# A two-helix minibinder against the SmtB repressor

The target was the transcriptional repressor SmtB from Chloroflexota, a member of a family known for sensing metal ions. The binding site ran from its N-terminal loop along the adjoining helices and took in part of a helix near the C terminus. The binder had 78 residues and met this largely hydrophobic surface with two helices joined by a loop.

Target sequence: MAKDKVTPAVASDLANLFDALSDPTRILIISALLDGEVGVSELVERLGLTKSAVSHQLRGLRDKRLIRTRKQGRNVFVCLDDDHVIELFKRGLDHVLHG

Starting binder sequence: SEEEEESEERRRRLRYMLNEAFRTLSVALEILAELVREGKPFDARAISRGFRFGSRVAREVERELEEEEEEEEEKKGG

Predicted structure:
Amino acid sequence: MAKDKVTPAVASDLANLFDALSDPTRILIISALLDGEVGVSELVERLGLTKSAVSHQLRGLRDKRLIRTRKQGRNVFVCLDDDHVIELFKRGLDHVLHG
Amino acid sequence: SEEEEESEERRRRLRYMLNEAFRTLSVALEILAELVREGKPFDARAISRGFRFGSRVAREVERELEEEEEEEEEKKGG
């Protein structure tokens, strides 16, 4: 296996991850999801924002694979994409430490 | 060689910069999780600004690594 090192691609991936979290509304959403899955309607109520504003932010987080959604009947539920987030942090840390 | 040592020092510095940003933000997330579990307030704007700073650091590292790759290609081409 080629020796791991810090590359522009790794730096770019970390920058994108940090940038995706550089929004206070996204931080509030992430904080609400730390204890598990939450319904979108509950998120809207807890954040005190419009449904469209929350939906916009959730779309951005989903596009970055920071969250996943699940439909159950007419309800939509949201959770952290723990495996992907953990994988990104592990891969970034591994490249930095093994350079 | 002196060029190999300089390149290694540059990569060590860049690795250090990324590691510090990553560790700082990882700690911030752990603290956020604890505050949420305890039902305590937190400053989402301050946390988000920390991530913006981390993003800027990572972008600077990306730029420097791209410059190093261009310099290496020029040396091979000469």
């Amino acid at each position: 296996m080629a020796k791991d090192k810090v590359t522009p691609a790794v730096a770019s991936d970390l920058a994108n991850l940090f940038d995706a979290l550089s929004d206070p509304t996204r931080i509030l959403i992430i904080s609400a999801l730390l204890d598990g899955e939450v319904g979108v309607s509950e998120l809207v109520e807890r954040l005190g924002l419009t449904k469209s504003a929350v939906s916009h932010q959730l779309r951005g987080l989903r596009d970055k694979r920071l969250i996943r959604t699940r439909k159950q009947g007419r309800n939509v539920f949201v959770c952290l994409d723990d495996d992907h987030v953990i994988e990104l942090f592990k891969r970034g840390l591994d490249h930095v430490l093994h350079g | 060689s002196e060029e190999e040592e300089e390149s290694e020092e540059r990569r060590r510095r860049l690795r250090y910069m990324l590691n510090e940003a990553f560790r700082t933000l990882s700690v911030a997330l752990e603290i956020l999780a604890e505050l949420v579990r305890e039902g305590k307030p937190f400053d989402a704007r301050a946390i988000s600004r920390g991530f913006r700073f981390g993003s800027r650091v990572a972008r600077e590292v990306e730029r420097e690594l791209e410059e190093e790759e261009e310099e290496e290609e020029e040396k091979k081409g000469g």

All structures and outcomes were computed, and none was confirmed by experiment. Each round edited the baseline, meaning the best design up to that point, and was compared with it. Edit positions refer to the binder.

## The P24 patch and the N-terminal end of the site

Round 1 changed R to N at position 45, in helix 2, and recognition of the target was predicted to continue essentially unaltered. Both side chains rested against target P24, suggesting that this contact needed neither the length nor the charge of arginine. The baseline kept R45.

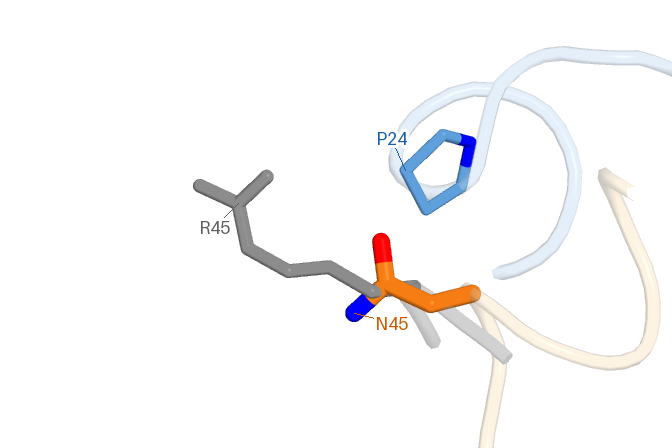
R to N at position 45 beside target P24, with the old side chain gray, the new one orange and target residues blue, as in all close-ups. In every panel, a dashed line is a polar contact in that particular model; the description keeps to bonds found in a majority of the models.

With R to H at position 11 and R to E at position 15 in round 2, predicted binding came out stronger. In helix 1, R11 had lacked a steady partner, whereas H11 lay against target K5. R15 had packed against target V6, while E15 only grazed D4 and V6, and binder F22 gained a contact with target G92. Removing two positive charges near a target lysine may have helped, although neither edit could be credited alone. Both entered the baseline.

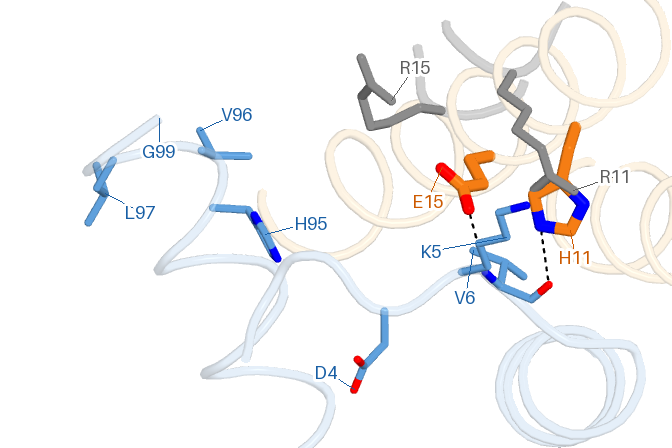
R to H at position 11 and R to E at position 15, with target residues including D4, K5 and V6.

With A to Y at position 44 and E to Y at position 69 in place in round 3, the modelled target was engaged far worse. A44, in helix 2, had nestled among target P24, I27 and L28, but Y44 retained only L28, and binder F42 and R45 lost their contacts with that patch. Farther along the helix, Y69 gave up the contact E69 had made with target P8. Either end could have been responsible, and both edits were dropped.

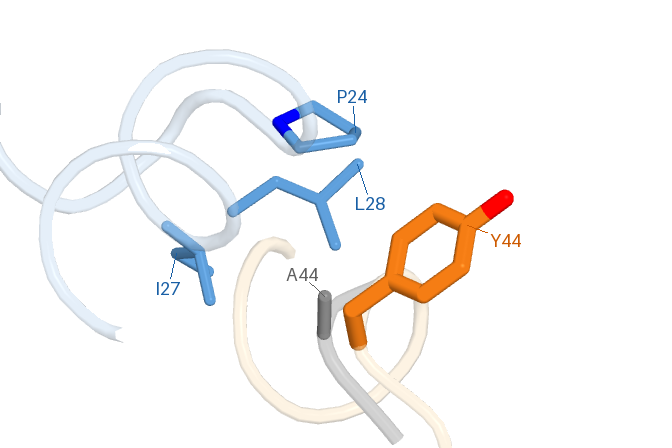
A to Y at position 44 with target P24, I27 and L28.

Round 4 changed L to W at position 18, in helix 1, and predicted recognition deteriorated sharply. Leucine had sat against target A11 and L14. Tryptophan kept L14 but exchanged A11 for V6, perhaps because its rigid rings could not fit the same space. L18 was retained.

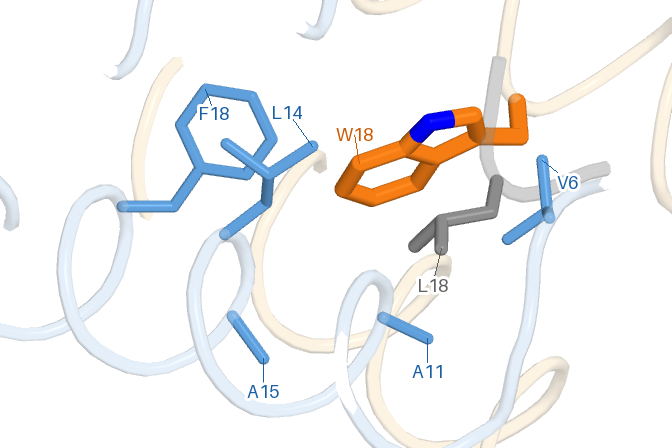
L to W at position 18 among target V6, A11, L14, A15 and F18.

## The S22 turn and the flanking helices

With S to A at both positions 26 and 48 in round 5, computed binding came out about equal to the baseline. Position 26, in helix 1, merely brushed target F89 in either form. In helix 2, A48 met target S22, D23 and P24 just as S48 had, so the serine hydroxyl appeared dispensable. Neither edit was carried forward.

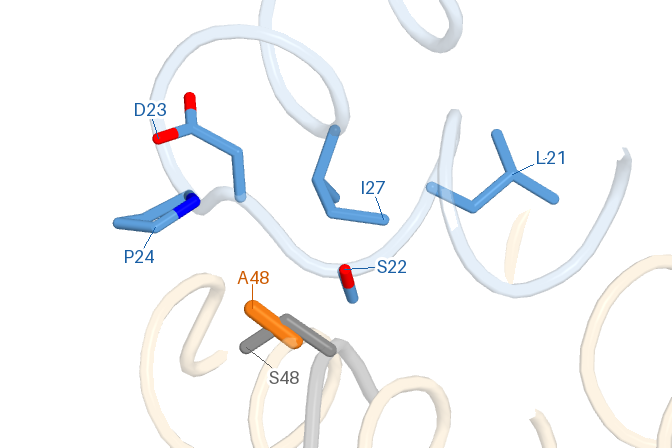
S to A at position 48 beside target S22, D23 and P24.

With E to R at position 30 and V to I at position 36 in place in round 6, the target was predicted to be engaged much less well. Both lay in helix 1. Position 30 had no steady target contact before or after the charge reversal, while I36 kept valine's contact with target S31 and added L34. These contacts did not explain the loss, and the pair was discarded.

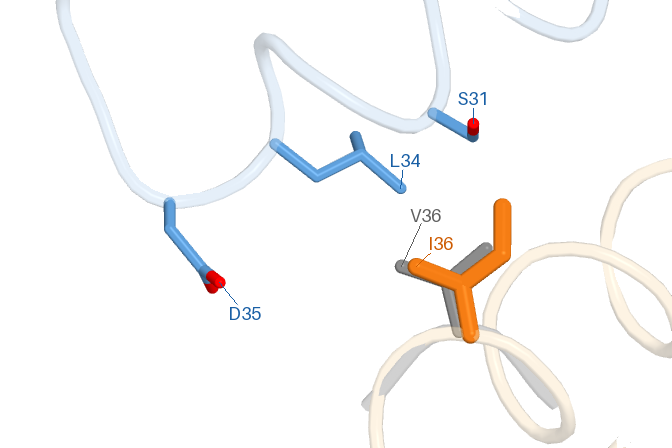
V to I at position 36 near target S31, L34 and D35.

Round 7 changed R to N at position 52, in helix 2, and left predicted recognition much as it was. Arginine had lain against target S22 and hydrogen bonded to its backbone, whereas the shorter asparagine scarcely reached it. That bond apparently contributed little, though R52 stayed in the baseline.

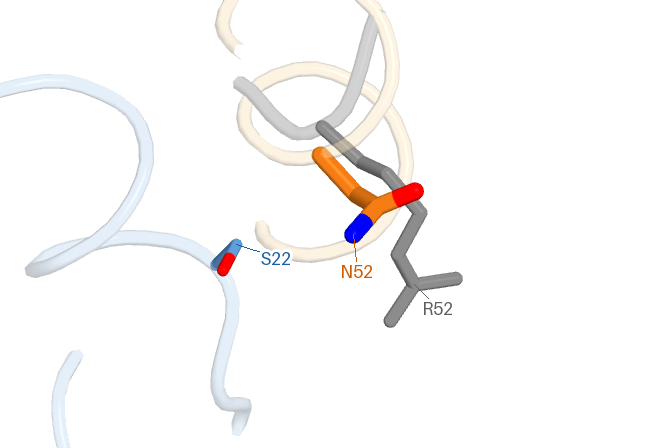
R to N at position 52 next to target S22.

With S to L at position 48 in round 8, predicted binding came out far weaker. Serine had fitted against target S22, D23 and P24, but the leucine variant could not be placed reliably on the target. Since alanine had been tolerated, the likely problem was bulk where helix 2 ran close to this turn. S48 remained.

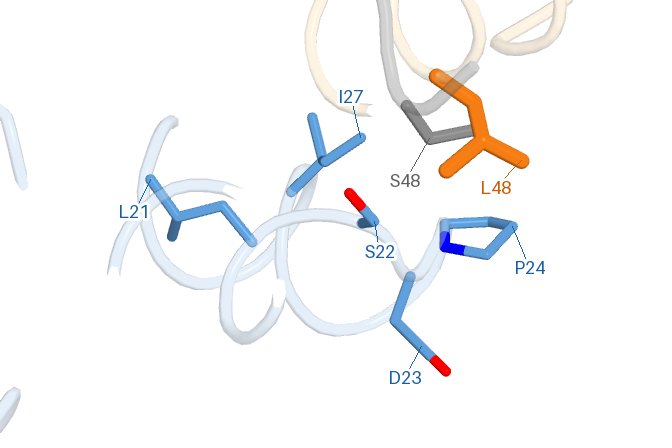
S to L at position 48 with target L21, S22, D23, P24 and I27.

With L to G at position 18 and R to Q at position 59 in place in round 9, modelled engagement was far poorer, and the binder's placement became uncertain. Glycine removed the side chain that had covered target A11 and L14, and it also tends to destabilize helices. Glutamine replaced a helix 2 arginine that had touched target A15 and hydrogen bonded to N16. The two effects could not be separated, and neither edit was kept.

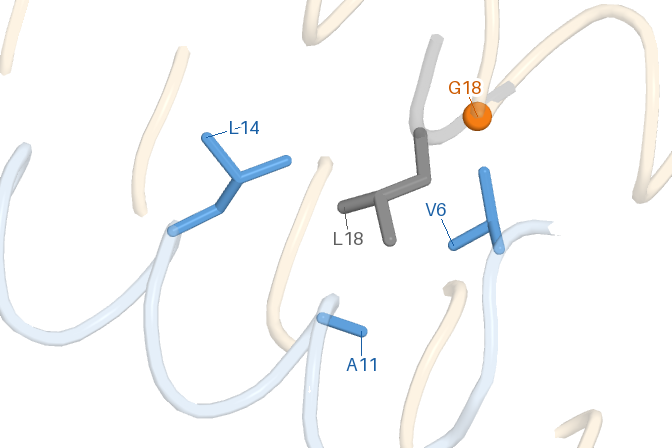
L to G at position 18 near target V6, A11 and L14.

## The central hydrophobic surface and its margins

Round 10 changed E to A at position 15 and F to Y at position 22, and recognition was expected to continue at about the same level. A15 settled against target V6, which glutamate had only grazed. Y22 kept phenylalanine's contacts with target L14, F89 and G92 and traded F18 for L88. The aromatic ring seemed able to do similar work with an added hydroxyl, although the edits might have offset each other. The baseline was unchanged.

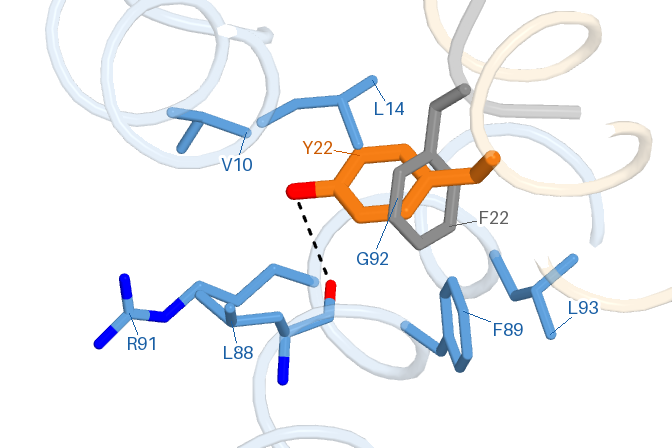
F to Y at position 22 among target residues including L14, L88, F89 and G92.

With A to Y at position 44 alone in round 11, computed binding came out far weaker. This time tyrosine touched all of alanine's partners, target P24, I27 and L28, yet binder F42 again lost L28. The large ring probably held the neighbouring loop away from the target. This edit was enough for a loss like that of round 3, and it was rejected.

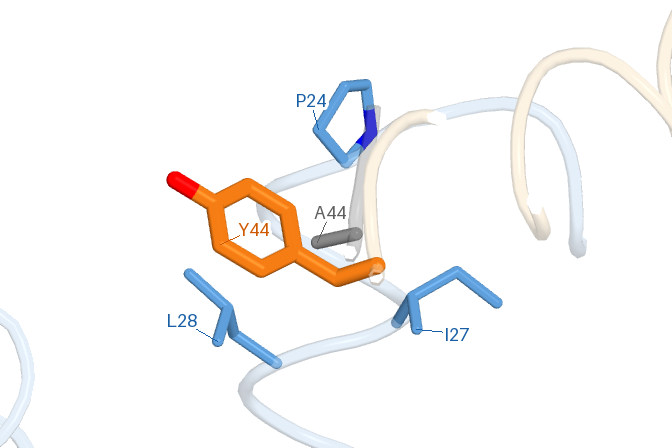
A to Y at position 44 against target P24, I27 and L28.

With F to W at position 51 in place in round 12, the target was engaged far worse in the prediction. From helix 2, phenylalanine had reached target F18, L21, S22 and I27, whereas tryptophan kept only L21 and S22. The larger ring lost two hydrophobic partners, suggesting a pocket that selected for shape. F51 was retained.

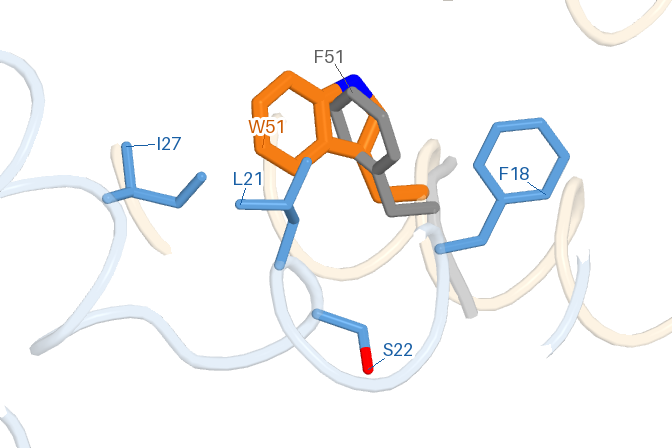
F to W at position 51 among target F18, L21, S22 and I27.

Round 13 changed L to K at position 25, in helix 1, and predicted recognition improved. Lysine lay against target F18, as leucine had. Elsewhere, binder H11 gained target V6, while binder F22 lost target F18 and G92. The hydrocarbon stem of lysine can cover a ring while its charged tip stays in water, which may have suited this spot, but the contacts did not clearly account for the gain. K25 joined the baseline.

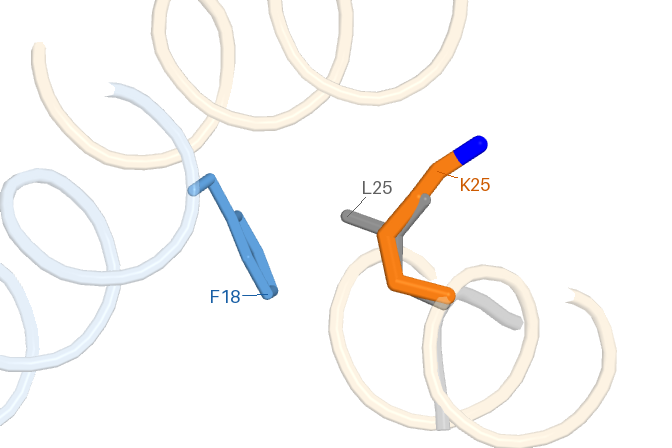
L to K at position 25 beside target F18.

With L to S at position 18 in round 14, modelled binding came out much weaker. Serine found no steady partner in place of target A11 and L14. Binder H11 also lost its contacts with target K5 and V6, including a hydrogen bond to the V6 backbone. Together with the tryptophan and glycine variants, this suggested that a medium-sized hydrophobic side chain anchored this part of helix 1. L18 stayed.

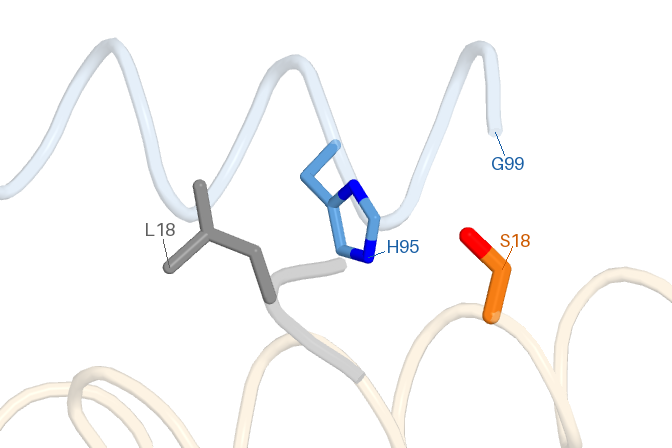
L to S at position 18, with the old binder laid onto the new pose and target H95 and G99 drawn.

With K to F at position 25 and L to I at position 32 in place in round 15, predicted engagement was far worse. F25 touched target L17 and L21 in addition to lysine's partner, F18. Farther along helix 1, I32 brushed target S31 and L34 as well as I27, which leucine had also skimmed, while binder V36 lost S31. The wider hydrophobic contact may have come at the cost of shifting the helix, but neither edit could be blamed alone. Both were dropped.

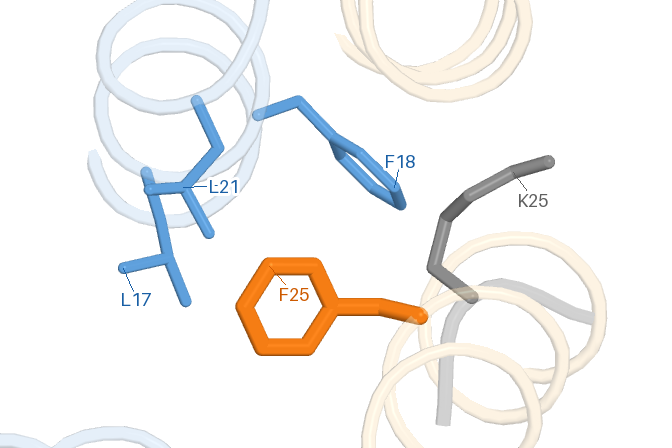
K to F at position 25 with target L17, F18 and L21.

Round 16 changed A to L at position 33 and A to W at position 58, and predicted recognition deteriorated greatly, with no dependable pose. In helix 1, A33 had only skimmed target L34, while A58 in helix 2 had sat directly against target A15. Such an alanine pair plausibly left no room for tryptophan, although the leucine could also have contributed. Neither edit was adopted.

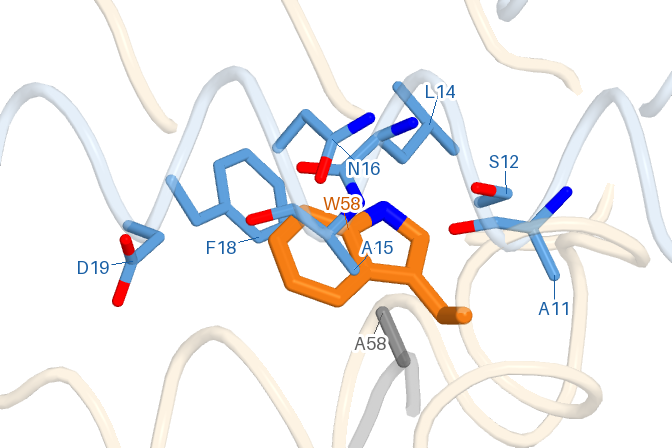
A to W at position 58, with the variant laid onto the earlier design's pose near target residues including A11, L14 and A15.

## What the target wants from a binder

The best design overall came from round 13 and carried R to H at position 11, R to E at position 15 and L to K at position 25. It was predicted to bind far better than the starting design, with a confidently modelled interface.

Final binder sequence: SEEEEESEERHRRLEYMLNEAFRTKSVALEILAELVREGKPFDARAISRGFRFGSRVAREVERELEEEEEEEEEKKGG

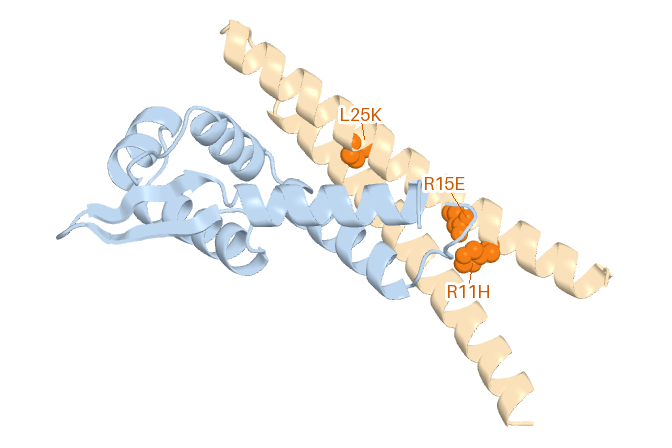
The whole final complex, with the target pale blue, the binder pale orange and side chains that differ from the start shown as orange spheres.

The predictions favored a core of closely fitted hydrophobic side chains: binder L18 against target A11 and L14, binder F51 against target F18, L21 and I27, and an aromatic ring at position 22 against target L14 and F89. They favored small residues where helix 2 approached the target, namely alanine at 44, serine or alanine at 48 and, less certainly, alanine at 58. Lysine was preferred to leucine at 25, and H11 with E15 was preferred to two arginines beside the target's N-terminal loop. Positions 45 and 52 each tolerated asparagine.

The changes to avoid were bulky side chains at 44 and 48, tryptophan at 18 or 51, and shrinking L18 to a small residue. Added hydrophobic bulk never improved predicted binding in these rounds, even when it reached more of the target.